An antibody Fv against a HicA family toxin

The starting design is an antibody Fv that sits across the loops, strands and a helical surface of a type II toxin-antitoxin system HicA family toxin from Bacillota. All structures and outcomes here are computed, not measured, with each change judged by a prediction model's score for the interface.

Target: MSKIEKLIAKIENYKSGNKIEFSDLEKYLKYSGFKKKKQNGTSHVIFTHDLLDRPFPIPKHGNSVKEVYVKKAVELVEEINYRKEER

Starting design: VH: QVQLQESGPGLVKPSQTLSLTCSFSGFSLSEEFEVVGWIRQPSGKGLEWLAHIWWNDKKHYNPSLKSRLTISKDTSKNQVSLKITSVTAADTAVYFCAREGFETGAFDSWGQGTLVTVSS VL: DIQMTQSTSSLSASVGDRVTITCRASQSVKLDLNWYQQKPGKAVKLLIYWVALLYSGVPSRFSGSGSGTDYTLTISSLQQEDFATYFCQQDRRYPWTFGQGTKLEIK

Backbone model:
């Protein structure tokens, strides 16, 4: 299994109590086609995707991310894959 | 500090067009992913989403009002407007505007609301 | 449209009580569930977004949980200022829809 395949499995099989680093979530999102944007005047890093209407903001406080952002990222990637199949 | 304030006519006669204005400060619709929406509440009842407008002029409307709604913005004035055509007594409500902040995606700042009464 | 149902329209409780308010969606709204507080004569306040995230300035006695179609707002130790009407709202699919509200009253 490649490094990226191991990362995808780690993120998509996330279990409560596991620590996910911001850098790992960022790699997952970039691999899934998200583009990173910096929003001035905020602690959030903004991710966008051409197939999504809404931005995905993630607060960067230290090295790890809250569970809900990991779950939301997986949900958004699933939505993107669904919309790709419709095209 | 984000602040929003609604203004409207107070009283409107049936069949006329209701026009509302939201004036806001603390953010601008020139900024990416900013969204302003309209929600109404008839007396003693729940909340009903009406429409919203995005910084890039994208719009969505509640289909239950059957195309009676028009939302628009004036970015230089920090204003968003809503028009409702062919009003009836069912349109009597308190009307709120609210920001859908990009960090939450939810209505994270609301105006105080303005009462509009539709009466002959 | 996704219908949001708050089966309890009114709930009586005392200061210090643990209070749970429920919300059911007619289809899954996944993480796209928000909670609001409304008091007469005041602007509506966002409490919770994405099911469980506290909005800035909201006291930690408020919490949210749920998934799929069933969601709850919990107040761990009710305070005098918490007597208000509470609404759930989904932003999964247009149109955005609200629950009918649950009024929390002094017992």
């Amino acid at each position: 299994m490649s490094k990226i395949e191991k990362l995808i499995a780690k993120i998509e099989n996330y279990k409560s109590g596991n620590k996910i680093e911001f850098s790992d979530l960022e790699k997952y999102l970039k691999y899934s086609g998200f583009k990173k944007k910096k929003q001035n005047g905020t602690s959030h890093v903004i991710f966008t995707h051409d197939l999504l209407d809404r931005p995905f903001p993630i607060p960067k406080h230290g090295n790890s991310v809250k569970e809900v952002y990991v779950k939301k990222a997986v949900e958004l990637v699933e939505e993107i894959n669904y919309r790709k199949e419709e095209r | 500090q984000v602040q929003l304030q609604e203004s409207g006519p107070g009283l409107v006669k049936p069949s006329q067009t209701l026009s509302l204005t939201c004036s806001f400060s603390g953010f601008s619709l020139s900024e990416e992913f900013e969204v302003v929406g309209w929600i109404r509440q008839p007396s003693g009842k729940g909340l009903e989403w009406l429409a919203h407008i995005w910084w890039n002029d994208k719009k969505h409307y509640n289909p239950s009002l059957k195309s009676r709604l028009t939302i628009s913005k004036d970015t230089s004035k920090n204003q968003v407007s809503l028009k409702i055509t062919s009003v009836t007594a069912a349109d009597t409500a308190v009307y709120f505007c609210a920001r859908e902040g990009f960090e939450t995606g939810a209505f994270d700042s609301w105006g105080q609301g303005t009462l509009v009464t539709v009466s002959s | 449209d996704i219908q949001m149902t708050q089966s309890t329209s009114s709930l009586s409780a005392s200061v210090g009580d643990r209070v749970t308010i429920t919300c059911r969606a007619s289809q899954s709204v996944k993480l796209d569930l928000n909670w609001y507080q409304q008091k007469p004569g005041k602007a509506v306040k966002l409490l919770i977004y994405w099911v469980a995230l506290l909005y800035s300035g909201v006291p930690s006695r408020f919490s949210g949980s749920g998934s799929g179609t069933d969601y709850t707002l919990t107040i761990s130790s009710l305070q005098q200022e918490d007597f208000a009407t509470y609404f759930c709202q989904q932003d999964r699919r247009y149109p955005w829809t609200f629950g009918q509200g649950t009024k929390l009253e002094i017992k």

Binder residues carry H: or L: for the heavy or light chain, target residues have no prefix, and numbering is sequential along each chain. H:Phe33 rests on Thr48 and Pro55, and H:Phe102 on Gln39, Thr42 and Ile46. L:Trp50 covers Phe56, Val68, Tyr69 and Lys72, while L:Asp32 pairs with Lys72 and L:Asp91 with Arg54. Each trial is compared with the parent, the best design so far.

What does H:F102L/L:D32K/L:W50Y do to this design? The variant is far inferior by the score and cannot be placed reliably on the target. Two aromatic contact residues shrink, and a positive charge replaces the partner of Lys72. Any of these could contribute.

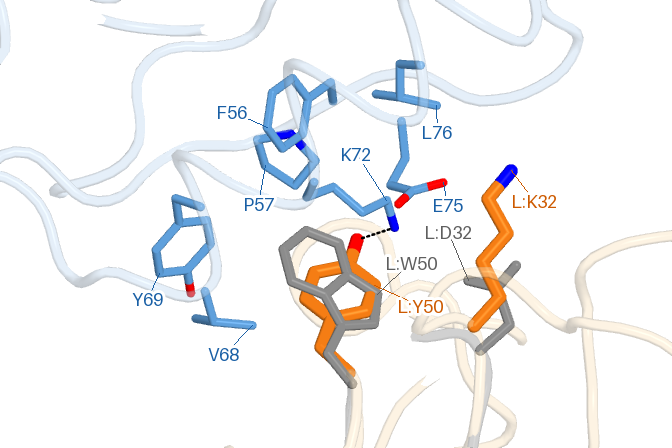
L:W50Y and L:D32K near Phe56, Tyr69, Lys72 and Glu75, with old side chains gray, new ones orange and target residues blue. In every panel, a dashed line is a polar contact in that particular model; the text follows the consensus of the predictions, so the two can differ.

How does H:S30A/L:Y94R compare? It scores about level, and the parent stays. H:Ala30, like the serine, has no lasting contact. L:Arg94 gains a salt bridge to Asp53, but L:Asp91 loses its backbone hydrogen bond to Arg54, so gains and losses may cancel.

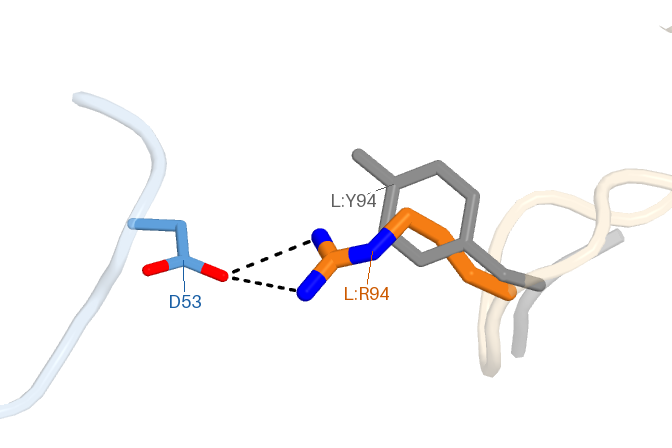
L:Y94R beside Asp53.

What comes of L:A52V alone? It is expected to help and is carried forward. Alanine makes no consistent contact, whereas valine reaches Val68, and nearby L:Trp50 now meets Pro57. The branched side chain probably extends a hydrophobic patch.

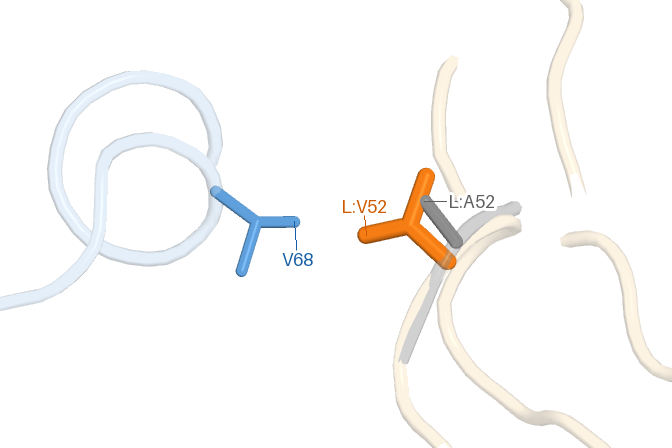
L:A52V beside Val68.

Where does H:F33V/L:L31Y fall? It is far inferior by the score. In this parent L:Leu31 lies along Val68, Lys71, Lys72 and Glu75; tyrosine keeps only Lys71, suggesting that its ring fits the helix poorly. H:Val33 trades Thr48 for Lys37 and Gln39, and H:Glu32 loses its salt bridge to Lys37. Either substitution could be responsible.

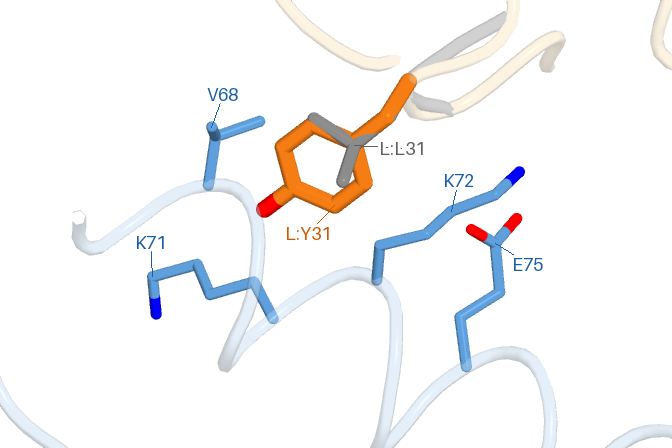
L:L31Y with Val68, Lys71, Lys72 and Glu75.

And L:K30H/L:L31N/L:D91Q? Together they are expected to hurt. Histidine keeps the lysine's contact with Glu75, but the short, polar L:Asn31 only grazes the surface that leucine covers. L:Gln91 retains the backbone hydrogen bond to Arg54 without the salt bridge or packing. Poorer coverage of the helix is one plausible cause.

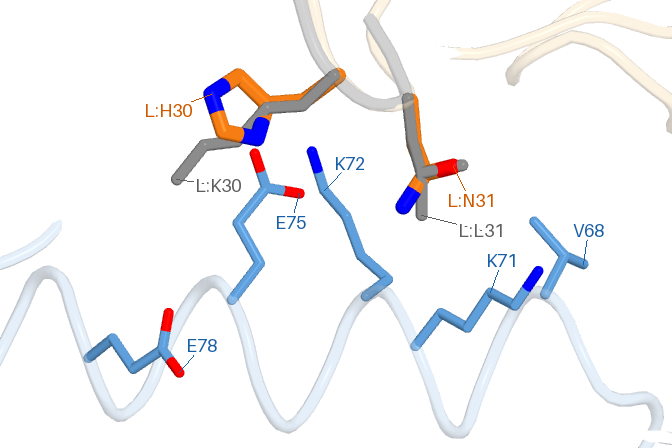
L:L31N and L:K30H near Val68, Lys71, Lys72 and Glu75.

What should we expect from H:E103R/L:L53Y? By the score, the pair is far inferior. H:Arg103 preserves the glutamate's contacts with Thr42 and His44 and adds a hydrogen bond to His44. L:Tyr53, however, gives up the leucine's packing against Val68 and Tyr69, while L:Leu31 loses Val68 and L:Trp50 loses Pro57. The bulkier ring may unsettle the whole patch, though it is not tested alone.

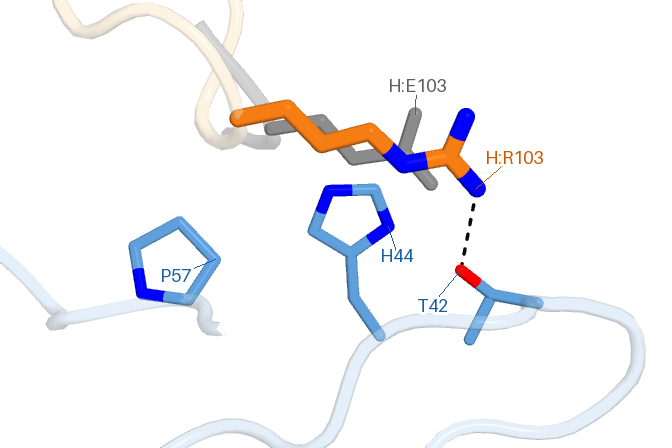
H:E103R with Thr42, His44 and Pro57.

How does H:F33D/L:L31M/L:D32G fare? It is inferior by the score. Methionine covers the same residues as leucine, and H:Asp33 exchanges contact with Thr48 for a salt bridge to Lys37. Glycine removes the bridge from L:Asp32 to Lys72, and H:Glu103 leaves Thr42 and His44. The new contacts apparently fail to repay these losses.

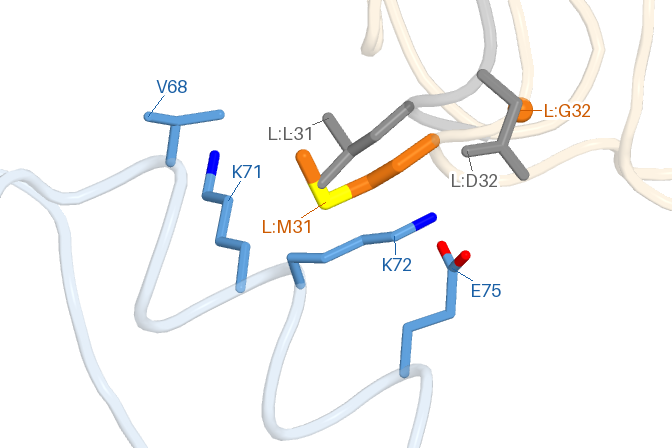
L:L31M and L:D32G with Val68, Lys71, Lys72 and Glu75.

What about H:F33I/L:L53Y/L:D91G? This set is expected to hurt badly. The original residues touch Thr48 and Pro55, Val68 and Tyr69, and Arg54, respectively, so separate parts of the interface change at once. The variant's placement is too uncertain to reveal which matters most.

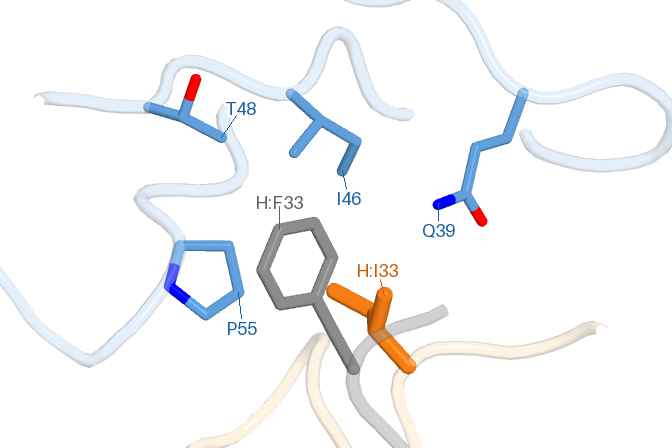
H:F33I, laid onto the parent's pose, near Gln39, Ile46, Thr48 and Pro55.

What happens with L:K30G/L:D91G? The variant is superior by the score and becomes the parent. The glycines largely give up the old contacts with Glu75 and Arg54, including the aspartate's salt bridge, while L:Arg92 gains packing and a salt bridge with Glu75. Glycine may let the loops settle differently, but the contacts do not fully explain the gain.

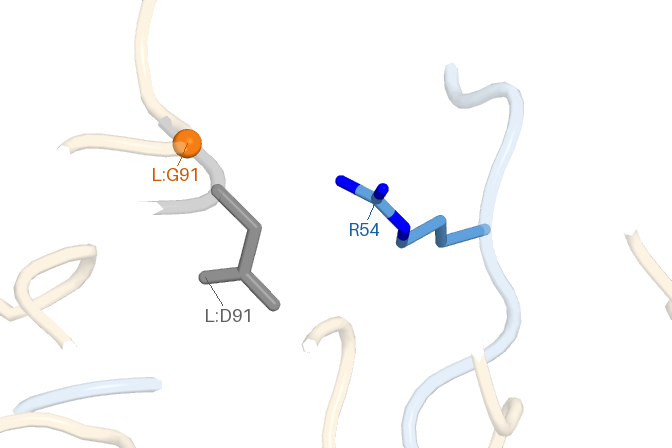
L:D91G beside Arg54.

How does the heavy chain take H:W54K/H:F102Y/H:G105L? The combination is expected to help, and all three are carried forward. Where tryptophan leans on Asp53 and Arg54, H:Lys54 forms a salt bridge with Asp53 and a hydrogen bond to its backbone. H:Tyr102 reaches Gln39, Thr42 and Ile46, whereas the parent's phenylalanine meets only Ile46. H:Leu105 replaces a glycine that scarcely reaches Arg54, making a backbone hydrogen bond there and lying against Arg54, Pro55 and Pro57. Matched charge and filled space probably contribute, though their shares are unknown.

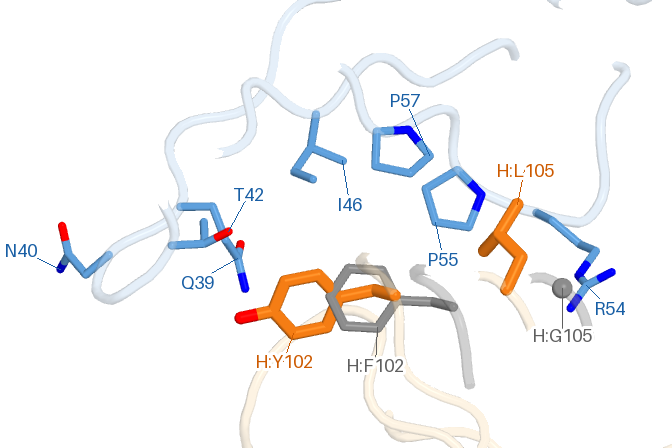
H:F102Y and H:G105L with Gln39, Thr42, Ile46, Arg54, Pro55 and Pro57.

Where does H:L105E/L:R93W/L:Y94H stand? It is inferior by the score. Glutamate stays against Arg54 but loses the leucine's backbone hydrogen bond and both prolines, whose rings likely prefer a nonpolar neighbor. L:Trp93 drops the arginine's salt bridge to Glu79, and L:His94 loses the tyrosine's hydrogen bond to Asp53.

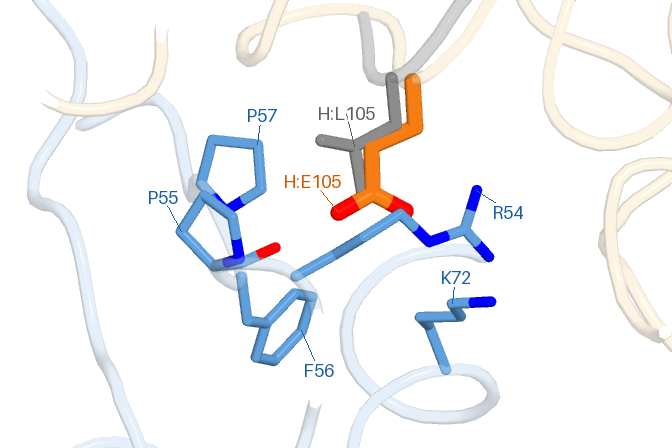
H:L105E near Arg54, Pro55, Phe56 and Pro57.

What follows from L:L31Q/L:Y49M? Little change is expected, and the parent stays. Glutamine spans the same helix residues as leucine and adds a hydrogen bond to Glu75, suggesting that fit matters more here than strict hydrophobicity. The framework residue L:Tyr49 only brushes Tyr69, so methionine has little contact to lose.

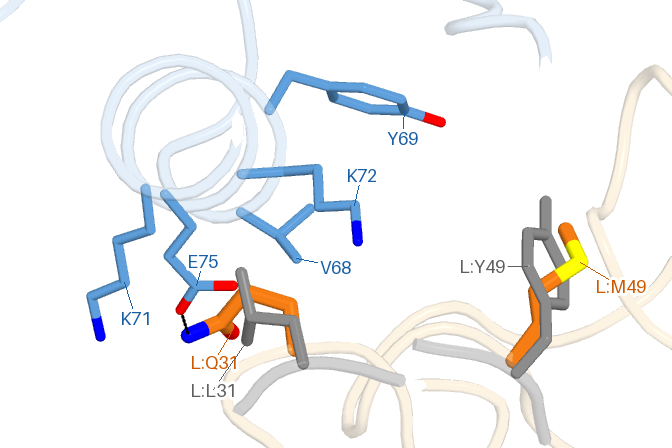
L:L31Q and L:Y49M with Val68, Tyr69, Lys71, Lys72 and Glu75.

How does L:V52I/L:R92K/L:W96Y compare? It is about equal by the score and is not kept. Isoleucine holds the valine's place on Val68. L:Lys92 loses the bridges to Glu75 and Glu79, and L:Tyr96 loses most of the tryptophan's contact with Arg54. A new bridge from L:Asp32 to Arg54 may compensate, or the lost contacts may matter little.

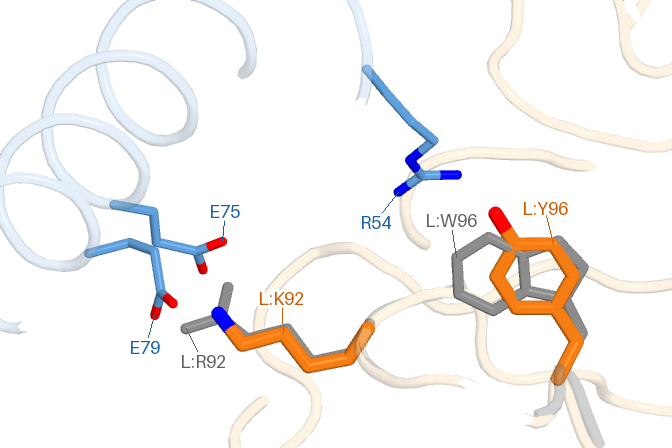
L:R92K and L:W96Y with Arg54, Glu75 and Glu79.

What does L:L53V do by itself? It is expected neither to help nor to hurt, so leucine remains. Valine keeps Val68 but releases Tyr69, and L:Trp50 slips off Val68. The position seems to tolerate a smaller aliphatic side chain.

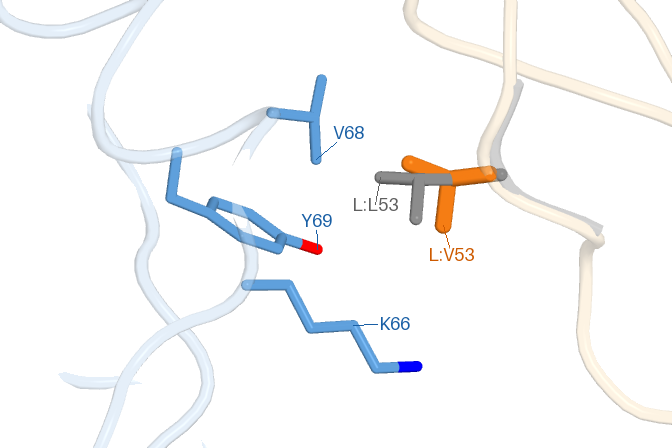
L:L53V near Lys66, Val68 and Tyr69.

And H:K54I/L:D32K? The pair is expected to hurt. Isoleucine cannot reproduce the lysine's polar bonds to Asp53, and L:Lys32 puts a positive charge where aspartate pairs with Lys72. H:Leu105 also loses its hydrogen bond to Arg54. Either broken salt bridge could account for the decline.

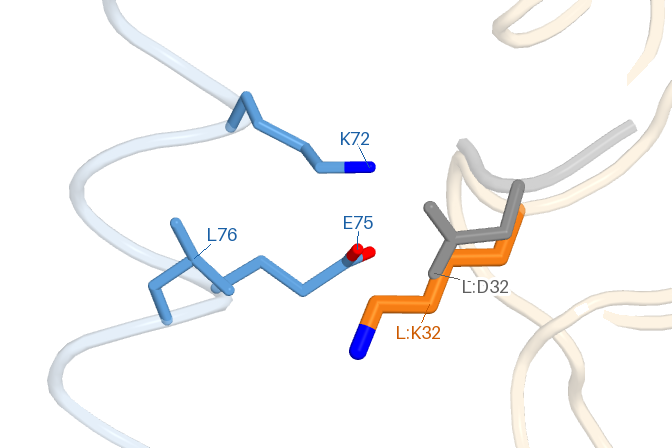
L:D32K with Lys72, Glu75 and Leu76.

What is the effect of L:R92H? The score is essentially unchanged, and the parent stays. Arginine bridges to Glu75 and Glu79, while histidine makes no persistent contact. Arginine also sits near Lys72, so repulsion may offset its attractions, which would fit the level result with lysine too.

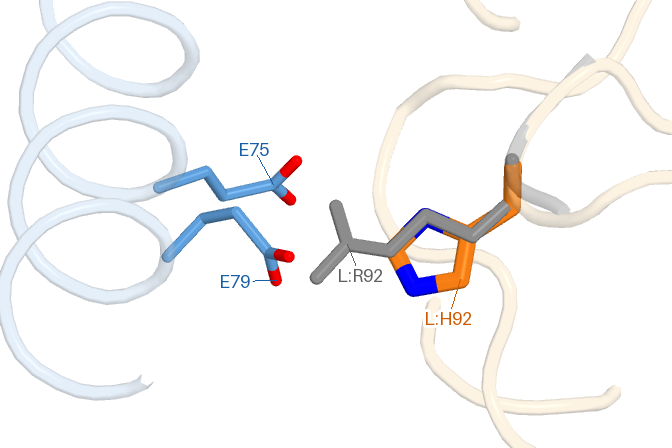
L:R92H with Glu75 and Glu79.

The best design of the series carries H:W54K/H:F102Y/H:G105L and L:K30G/L:A52V/L:D91G. It is far superior to the start by the score, and its interface is predicted with confidence.

Final design: VH: QVQLQESGPGLVKPSQTLSLTCSFSGFSLSEEFEVVGWIRQPSGKGLEWLAHIKWNDKKHYNPSLKSRLTISKDTSKNQVSLKITSVTAADTAVYFCAREGYETLAFDSWGQGTLVTVSS VL: DIQMTQSTSSLSASVGDRVTITCRASQSVGLDLNWYQQKPGKAVKLLIYWVVLLYSGVPSRFSGSGSGTDYTLTISSLQQEDFATYFCQQGRRYPWTFGQGTKLEIK

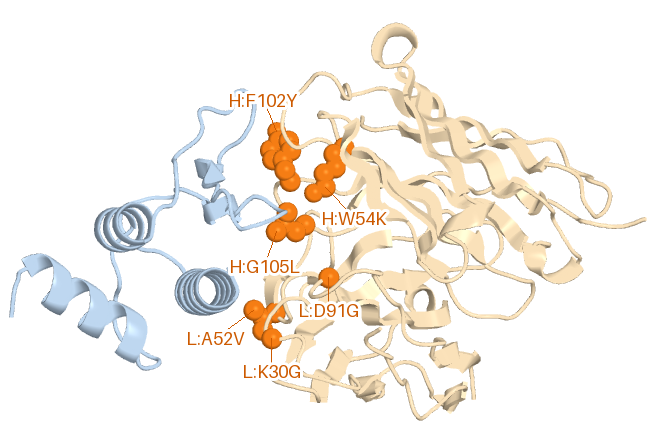
The final complex, with the target pale blue, the binder pale orange and side chains that differ from the start as orange spheres.

What, then, does this target want from a binder? The predictions favor hydrophobic cover around Val68 and Tyr69, with L:Trp50 accompanied by aliphatic residues at L:52 and L:53. Valine at L:52 is the only gain traced to a single substitution. Along the helix, leucine or glutamine suits L:31, and aspartate at L:32 complements Lys72.

Around Asp53 to Pro57, they favor lysine at H:54 for the acid, leucine at H:105 for the prolines and phenylalanine at H:33, with tyrosine at H:102 reaching Gln39, Thr42 and Ile46. Glycines at L:30 and L:91 are favored as a pair, and the salt bridges of L:Arg92 appear dispensable.

The predictions disfavor designs with tyrosine at L:31 or L:53, without the acid at L:32, with a smaller residue at H:33 or with glutamate at H:105. Each of these warnings comes from combined substitutions, so it is an inference about that position.